# Editing a nanobody against the RUN domain of PLEKHM2

The starting design was a 117-residue nanobody set against a largely helical face of its target, the RUN domain of human pleckstrin homology domain-containing family M member 2 (PLEKHM2). All structures and binding effects here are computed predictions, not experimental measurements.

Target sequence: RNHDKVLQRLCEHLDHALLYGLQDLSSGYWVLVVHFTRREAIKQIEVLQHVATNLGRSRAWLYLALNENSLESYLRLFQENLGLLHKYYVKNALVCSHDHLTLFLTLVSGLEFIRFELDLDAP

Starting nanobody: EVQLVESGGGLVQPGGSLTLSCAASGFTFDILDMAWYRQAPGKKRELVAYIYSDGFTNYMKSVKGRFTISRDNAKNSVYLQMNSLRAEDTAVYYCAADDFFRLREYWGQGTLVTVSS

Predicted complex (target, then binder):
Amino acid sequence: RNHDKVLQRLCEHLDHALLYGLQDLSSGYWVLVVHFTRREAIKQIEVLQHVATNLGRSRAWLYLALNENSLESYLRLFQENLGLLHKYYVKNALVCSHDHLTLFLTLVSGLEFIRFELDLDAP
Amino acid sequence: EVQLVESGGGLVQPGGSLTLSCAASGFTFDILDMAWYRQAPGKKRELVAYIYSDGFTNYMKSVKGRFTISRDNAKNSVYLQMNSLRAEDTAVYYCAADDFFRLREYWGQGTLVTVSS
């Protein structure tokens, strides 16, 4: 359906924004978000049989954050922890730039009216 | 079933150019995100270049400006144009496909690129 394509493109754009400015693209943003993510969610993602890369784990995390309507809360934690972000991101990365992150937060806050039901382990 | 078949690897001198190709079969190519990874002996596999289903790209730092990933949805193919090759680019290069929405990752068998005098 056209709606499925729209959802995929939304998720891909969010993924791209989070990847922008990573020092090691192969690591994805997974290496950052594990510092803020509850232990049960980390385990849920780590046992996914179809996901073998940290890019894939990053995307699984994004799905979980969207399903739980928690992505905005995580972005606010990034703002409060820039020292940790600079370990993984260059200083002009989207998530490290005050102006870009503020715009990203505005967009993400609008997503609270969308109910996401993304399947992390679809057949 | 998804199959990914790489081609175009070989021996090339430093400063030279090489084009890798990857043909995909087994499902709808236009929804796949595609990537090239590489692995040198004794090193971890690393992402070289990524191309989303809508054509947007990302590159690892050391290849940006020298390598170009592209896709041809009509031919179900992804390409890696490698220019200004260096000895450190020597590796087995793997084509990968991500079914982004289902979180499924598929891999080719690899093609060897050797950059040597």

Numbering runs sequentially along each chain, not by an antibody scheme. The nanobody's CDR2 lay over target E12, D15 and H16, while CDR3 stretched from target L7, across R59 and Y63, to the loop bearing H50 and T53. Framework residue L47 rested against target L25 and S26.

## D33->K

In CDR1, the binder's D33 sat near another negative charge, target E12. Replacing it with lysine was predicted to improve binding, and this design became the current lead. K33 formed a salt bridge with target D15, although it also lay near the positive target R59, and binder Y50 lost its hydrogen bond to that arginine. Trading repulsion between acids for an ion pair probably outweighed those costs.

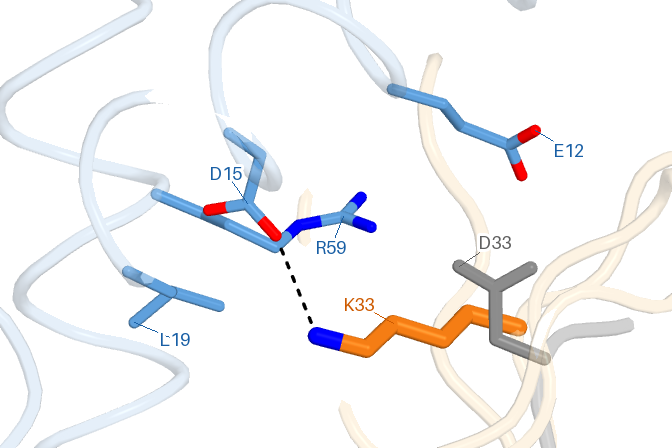
D33->K beside target E12, D15, L19 and R59, with the old side chain gray, the new one orange and target residues blue. Here and below, any dashes link polar atoms that lie close in one sampled model; the text goes by what most predictions agree on, which may be fewer bonds.

## N58->F and R104->L

This design changed binder N58, which lay against target L25, together with binder R104, which leaned on target H50. It ranked far lower than the current lead. No reliable pose emerged, leaving no new contacts to interpret. Both edits made polar positions hydrophobic, but the loss could not be assigned to either alone.

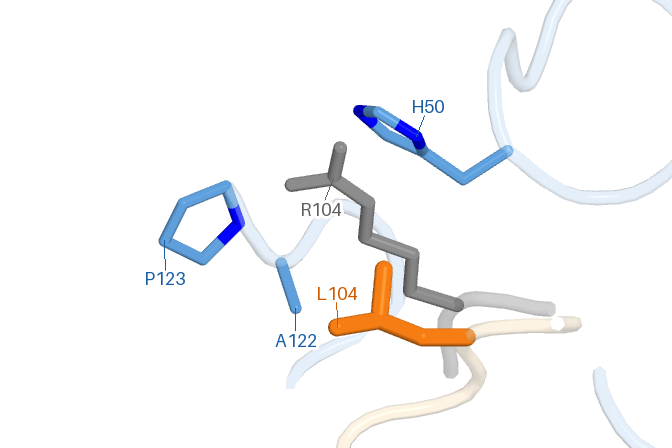
R104->L with target H50, A122 and P123.

## F100->M

The ring of binder F100, in CDR3, nestled among target Q8, C11, R59 and Y63. With methionine there, the design probably ranked lower, and the edit was dropped. M100 touched target C11, E12 and R59 and made backbone hydrogen bonds to R59 and Y63, but no longer packed against Q8 or Y63. A flexible chain may fill this space less well than a flat ring.

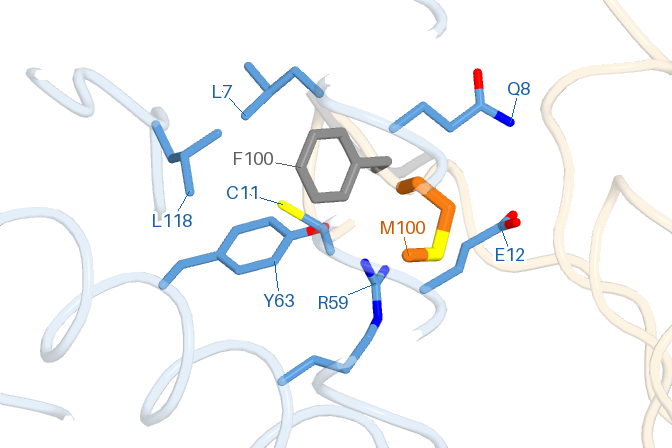
F100->M among target residues including Q8, C11, E12, R59 and Y63.

## D98->E

Binder D98, which formed a salt bridge with target R59, was lengthened to glutamate. The edit was predicted to impair binding, though with some doubt, and aspartate stayed. E98 kept the bridge, while binder S53 lost its backbone hydrogen bond to target E12 and binder F101 came away from target Q8. Accommodating glutamate may have nudged the neighboring loops.

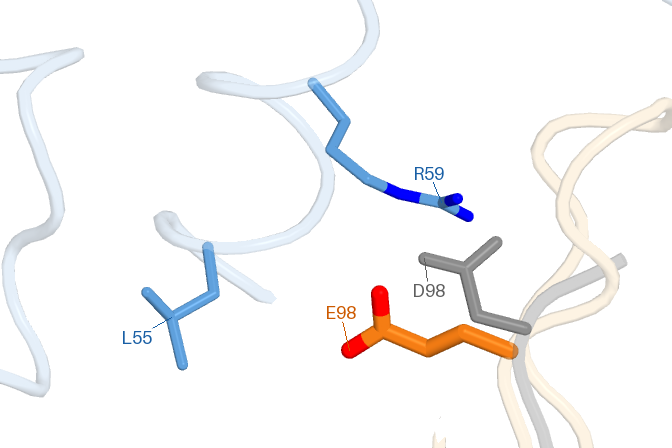
D98->E with target L55 and R59.

## F100->L

Leucine next replaced binder F100 in its niche among target Q8, C11, R59 and Y63. The design ranked lower, so phenylalanine remained. L100 lay against target E12 and R59, with a backbone hydrogen bond to Y63, but gave up the packing against Q8, C11 and Y63. Taken with methionine, this suggested that the site favored the breadth of an aromatic ring over hydrophobicity alone.

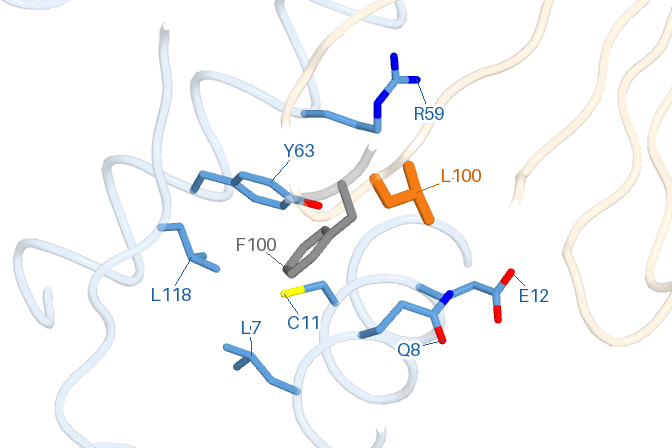
F100->L among target residues including Q8, C11, E12, R59 and Y63.

## S53->Y

In CDR2, binder S53 hydrogen-bonded to target R9 and E12, reaching E12 through its backbone as well. Tyrosine here was predicted to impair binding severely and was not kept. The nanobody could no longer be placed with confidence. Most likely, a large ring could not fit where serine had tucked close to the helix.

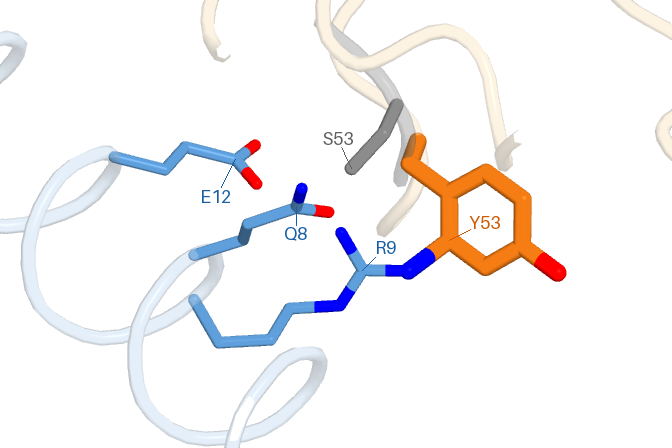
S53->Y with target Q8, R9 and E12.

## D99->Q

Binder D99 only grazed target R59. Changing it to glutamine left the ranking about level and the current lead in place. Q99 was just as peripheral, and although neighboring CDR3 contacts shuffled, the negative charge here seemed to contribute little.

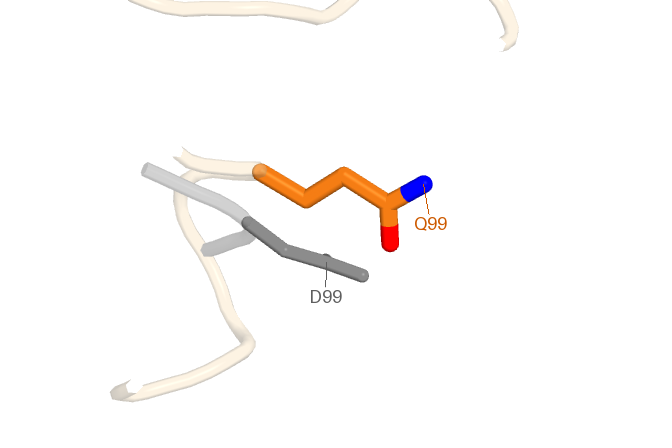
D99->Q, with no target residue near enough to be drawn.

## D30->S

Serine replaced binder D30, a CDR1 residue without a lasting target contact. Predicted binding was essentially unchanged, and the edit was not carried forward. S30 found no steady partner either, which probably explains why removing the charge mattered so little.

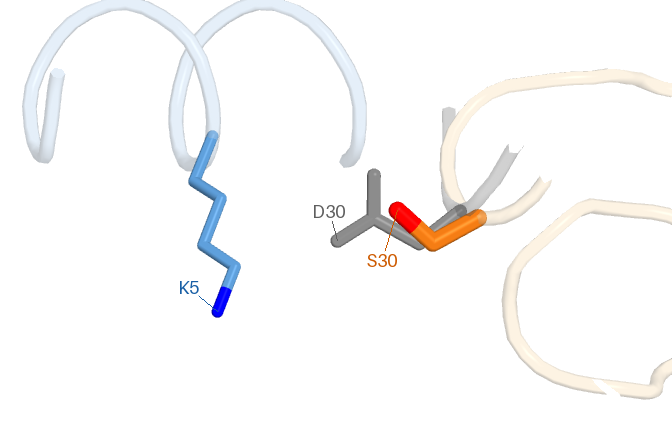
D30->S with target K5.

## F56->S and L103->Q

Binder F56 rested on target H16, and binder L103 on target R59, A60 and Y63. When they became serine and glutamine respectively, the design ranked lower and was set aside. S56 scarcely reached target H16. Q103 hydrogen-bonded to the backbone of target A60 and touched A60 and L120, but no longer packed against R59 or Y63. Reduced hydrophobic burial was a plausible cause, though the two edits could not be separated.

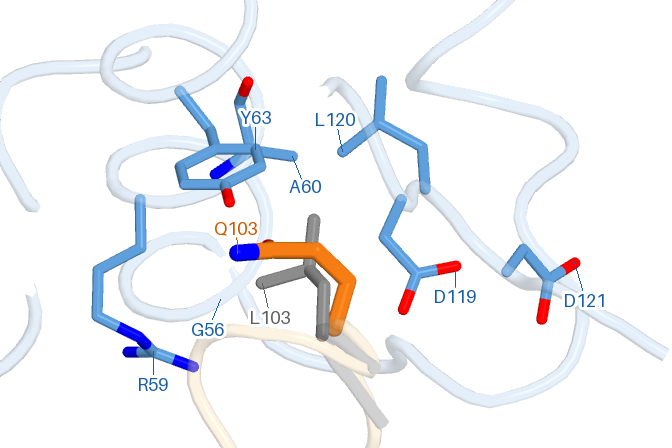
L103->Q among target residues including R59, A60, Y63 and L120.

## I31->D

Binder I31, which held target Q8 through a backbone hydrogen bond, became aspartate. The design ranked alongside the current lead without displacing it. D31 preserved that bond and added a salt bridge to target R9. Losses elsewhere may have offset the gain, since binder Y50 left target L25 and L55, and binder S53 lost its backbone bond to target E12.

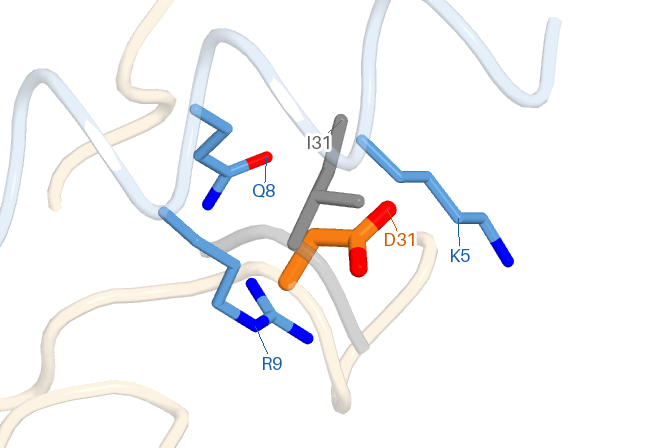
I31->D with target K5, Q8 and R9.

## D98->W

Binder D98, the salt-bridge partner of target R59, was this time changed to tryptophan. The edit was predicted to leave binding much as it was, and was not adopted. W98 spread across target V51, G56 and R59, so new packing may have compensated for the lost ion pair. Its tolerance also argued against simple crowding as the explanation for glutamate's result.

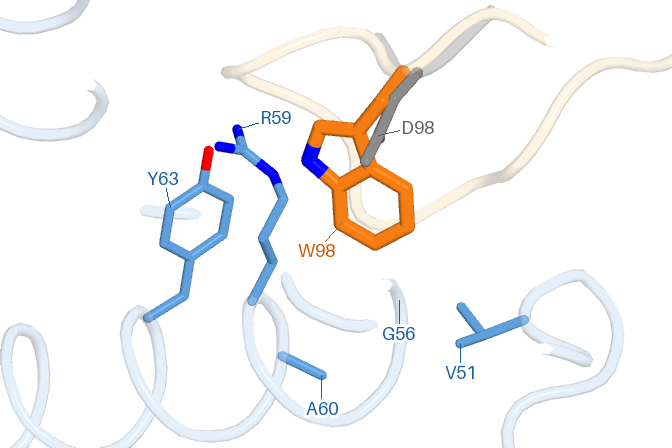
D98->W with target V51, G56, R59, A60 and Y63.

## D54->S

In CDR2, binder D54 lay close to the like charge of target E12. With serine in its place, the design ranked slightly higher and became the current lead, retaining K33. S54 hydrogen-bonded to target E12 through both side chain and backbone. The modest gain probably came from offering that carboxylate a neutral donor instead of another acid.

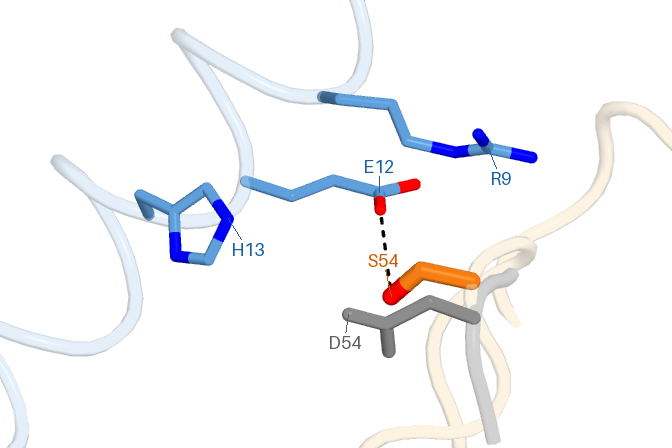
D54->S with target R9, E12 and H13.

## D99->E and F101->L

In the current lead, binder D99 had no stable target contact, while binder F101 lay against target L7 and Q8. Their joint change to glutamate and leucine was predicted to improve binding, and both edits were carried forward. E99 still lacked a partner, and L101 touched the same residues as the ring had. Binder R102 gained a hydrogen bond to the backbone of target P123, while binder F100 stopped packing against target Y63. These shifts did not clearly explain the gain, and neither edit could be credited alone.

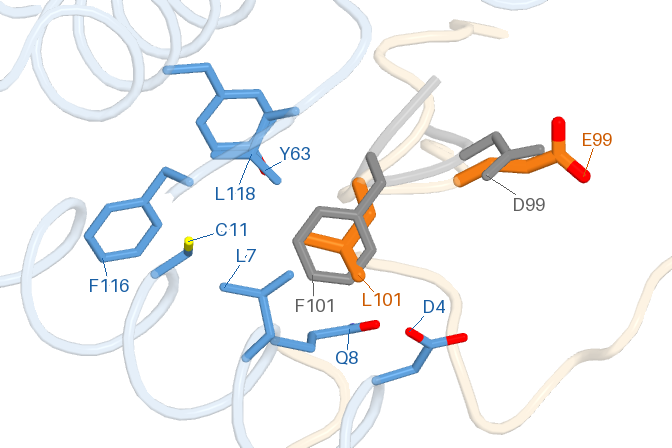
F101->L and D99->E with target residues including L7, Q8, Y63 and L118.

## K33->P and N58->L

Proline replaced binder K33, which paired with target D15 near target R59, and leucine replaced binder N58, which touched target L25. The ranking hardly moved, and the current lead stood. P33 merely brushed target Q8 and E12, whereas L58 reached target H16, L19, Y20 and L25. Binder D30 also gained a salt bridge to target K5. The added contacts may have balanced the loss of lysine's ion pair, but neither edit was tested alone.

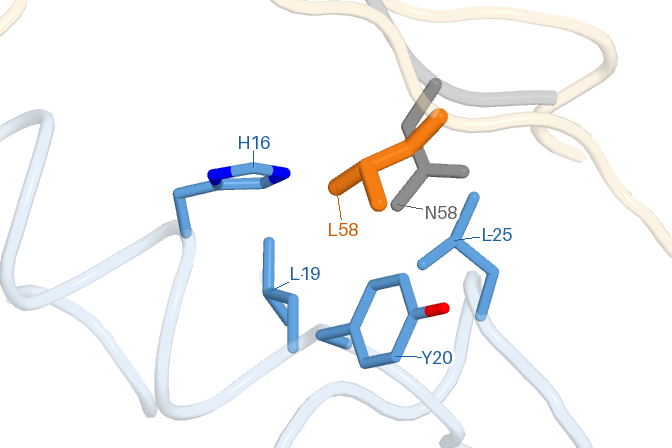
N58->L with target H16, L19, Y20 and L25.

## The resulting nanobody

The best design overall carried D33->K, D54->S, D99->E and F101->L. It ranked far higher than the starting design, and its interface was predicted with confidence.

Final sequence: EVQLVESGGGLVQPGGSLTLSCAASGFTFDILKMAWYRQAPGKKRELVAYIYSSGFTNYMKSVKGRFTISRDNAKNSVYLQMNSLRAEDTAVYYCAADEFLRLREYWGQGTLVTVSS

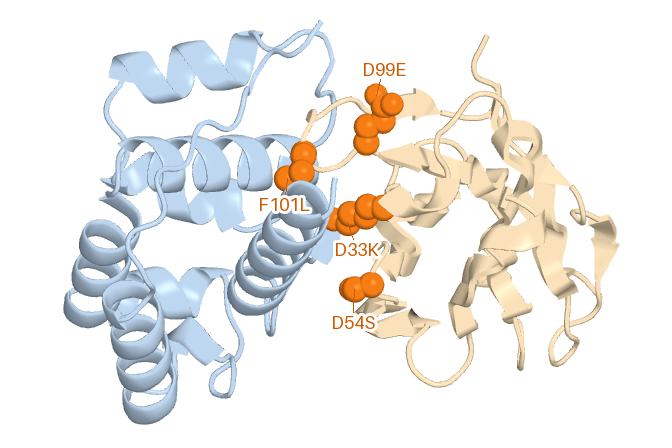
The whole final complex, with the target pale blue, the binder pale orange and side chains that differ from the start as orange spheres.

## What this target wants from a binder

Opposite the target's acidic E12 and D15, the predictions favored positive charge or hydrogen-bond donors over acids: lysine at binder position 33 and small serines at 53 and 54. The unedited binder Y52 added packing and hydrogen bonds along the same helix.

In CDR3, they favored an aromatic ring at 100 against target C11 and R59. The best design also had leucine at 101 against target L7 and Q8, introduced together with E99, and leucine at 103 against target A60 and Y63. Binder position 98 could meet target R59 with either aspartate or tryptophan, while binder R104 and E105 held the target loop from H50 to T53. Single edits at binder positions 30, 31 and 99 made little predicted difference.

The predictions argued against a bulky ring at binder position 53, leucine and probably methionine at 100, and probably glutamate at 98. They also disfavored two paired changes: making binder F56 and L103 polar and, much more strongly, N58->F with R104->L.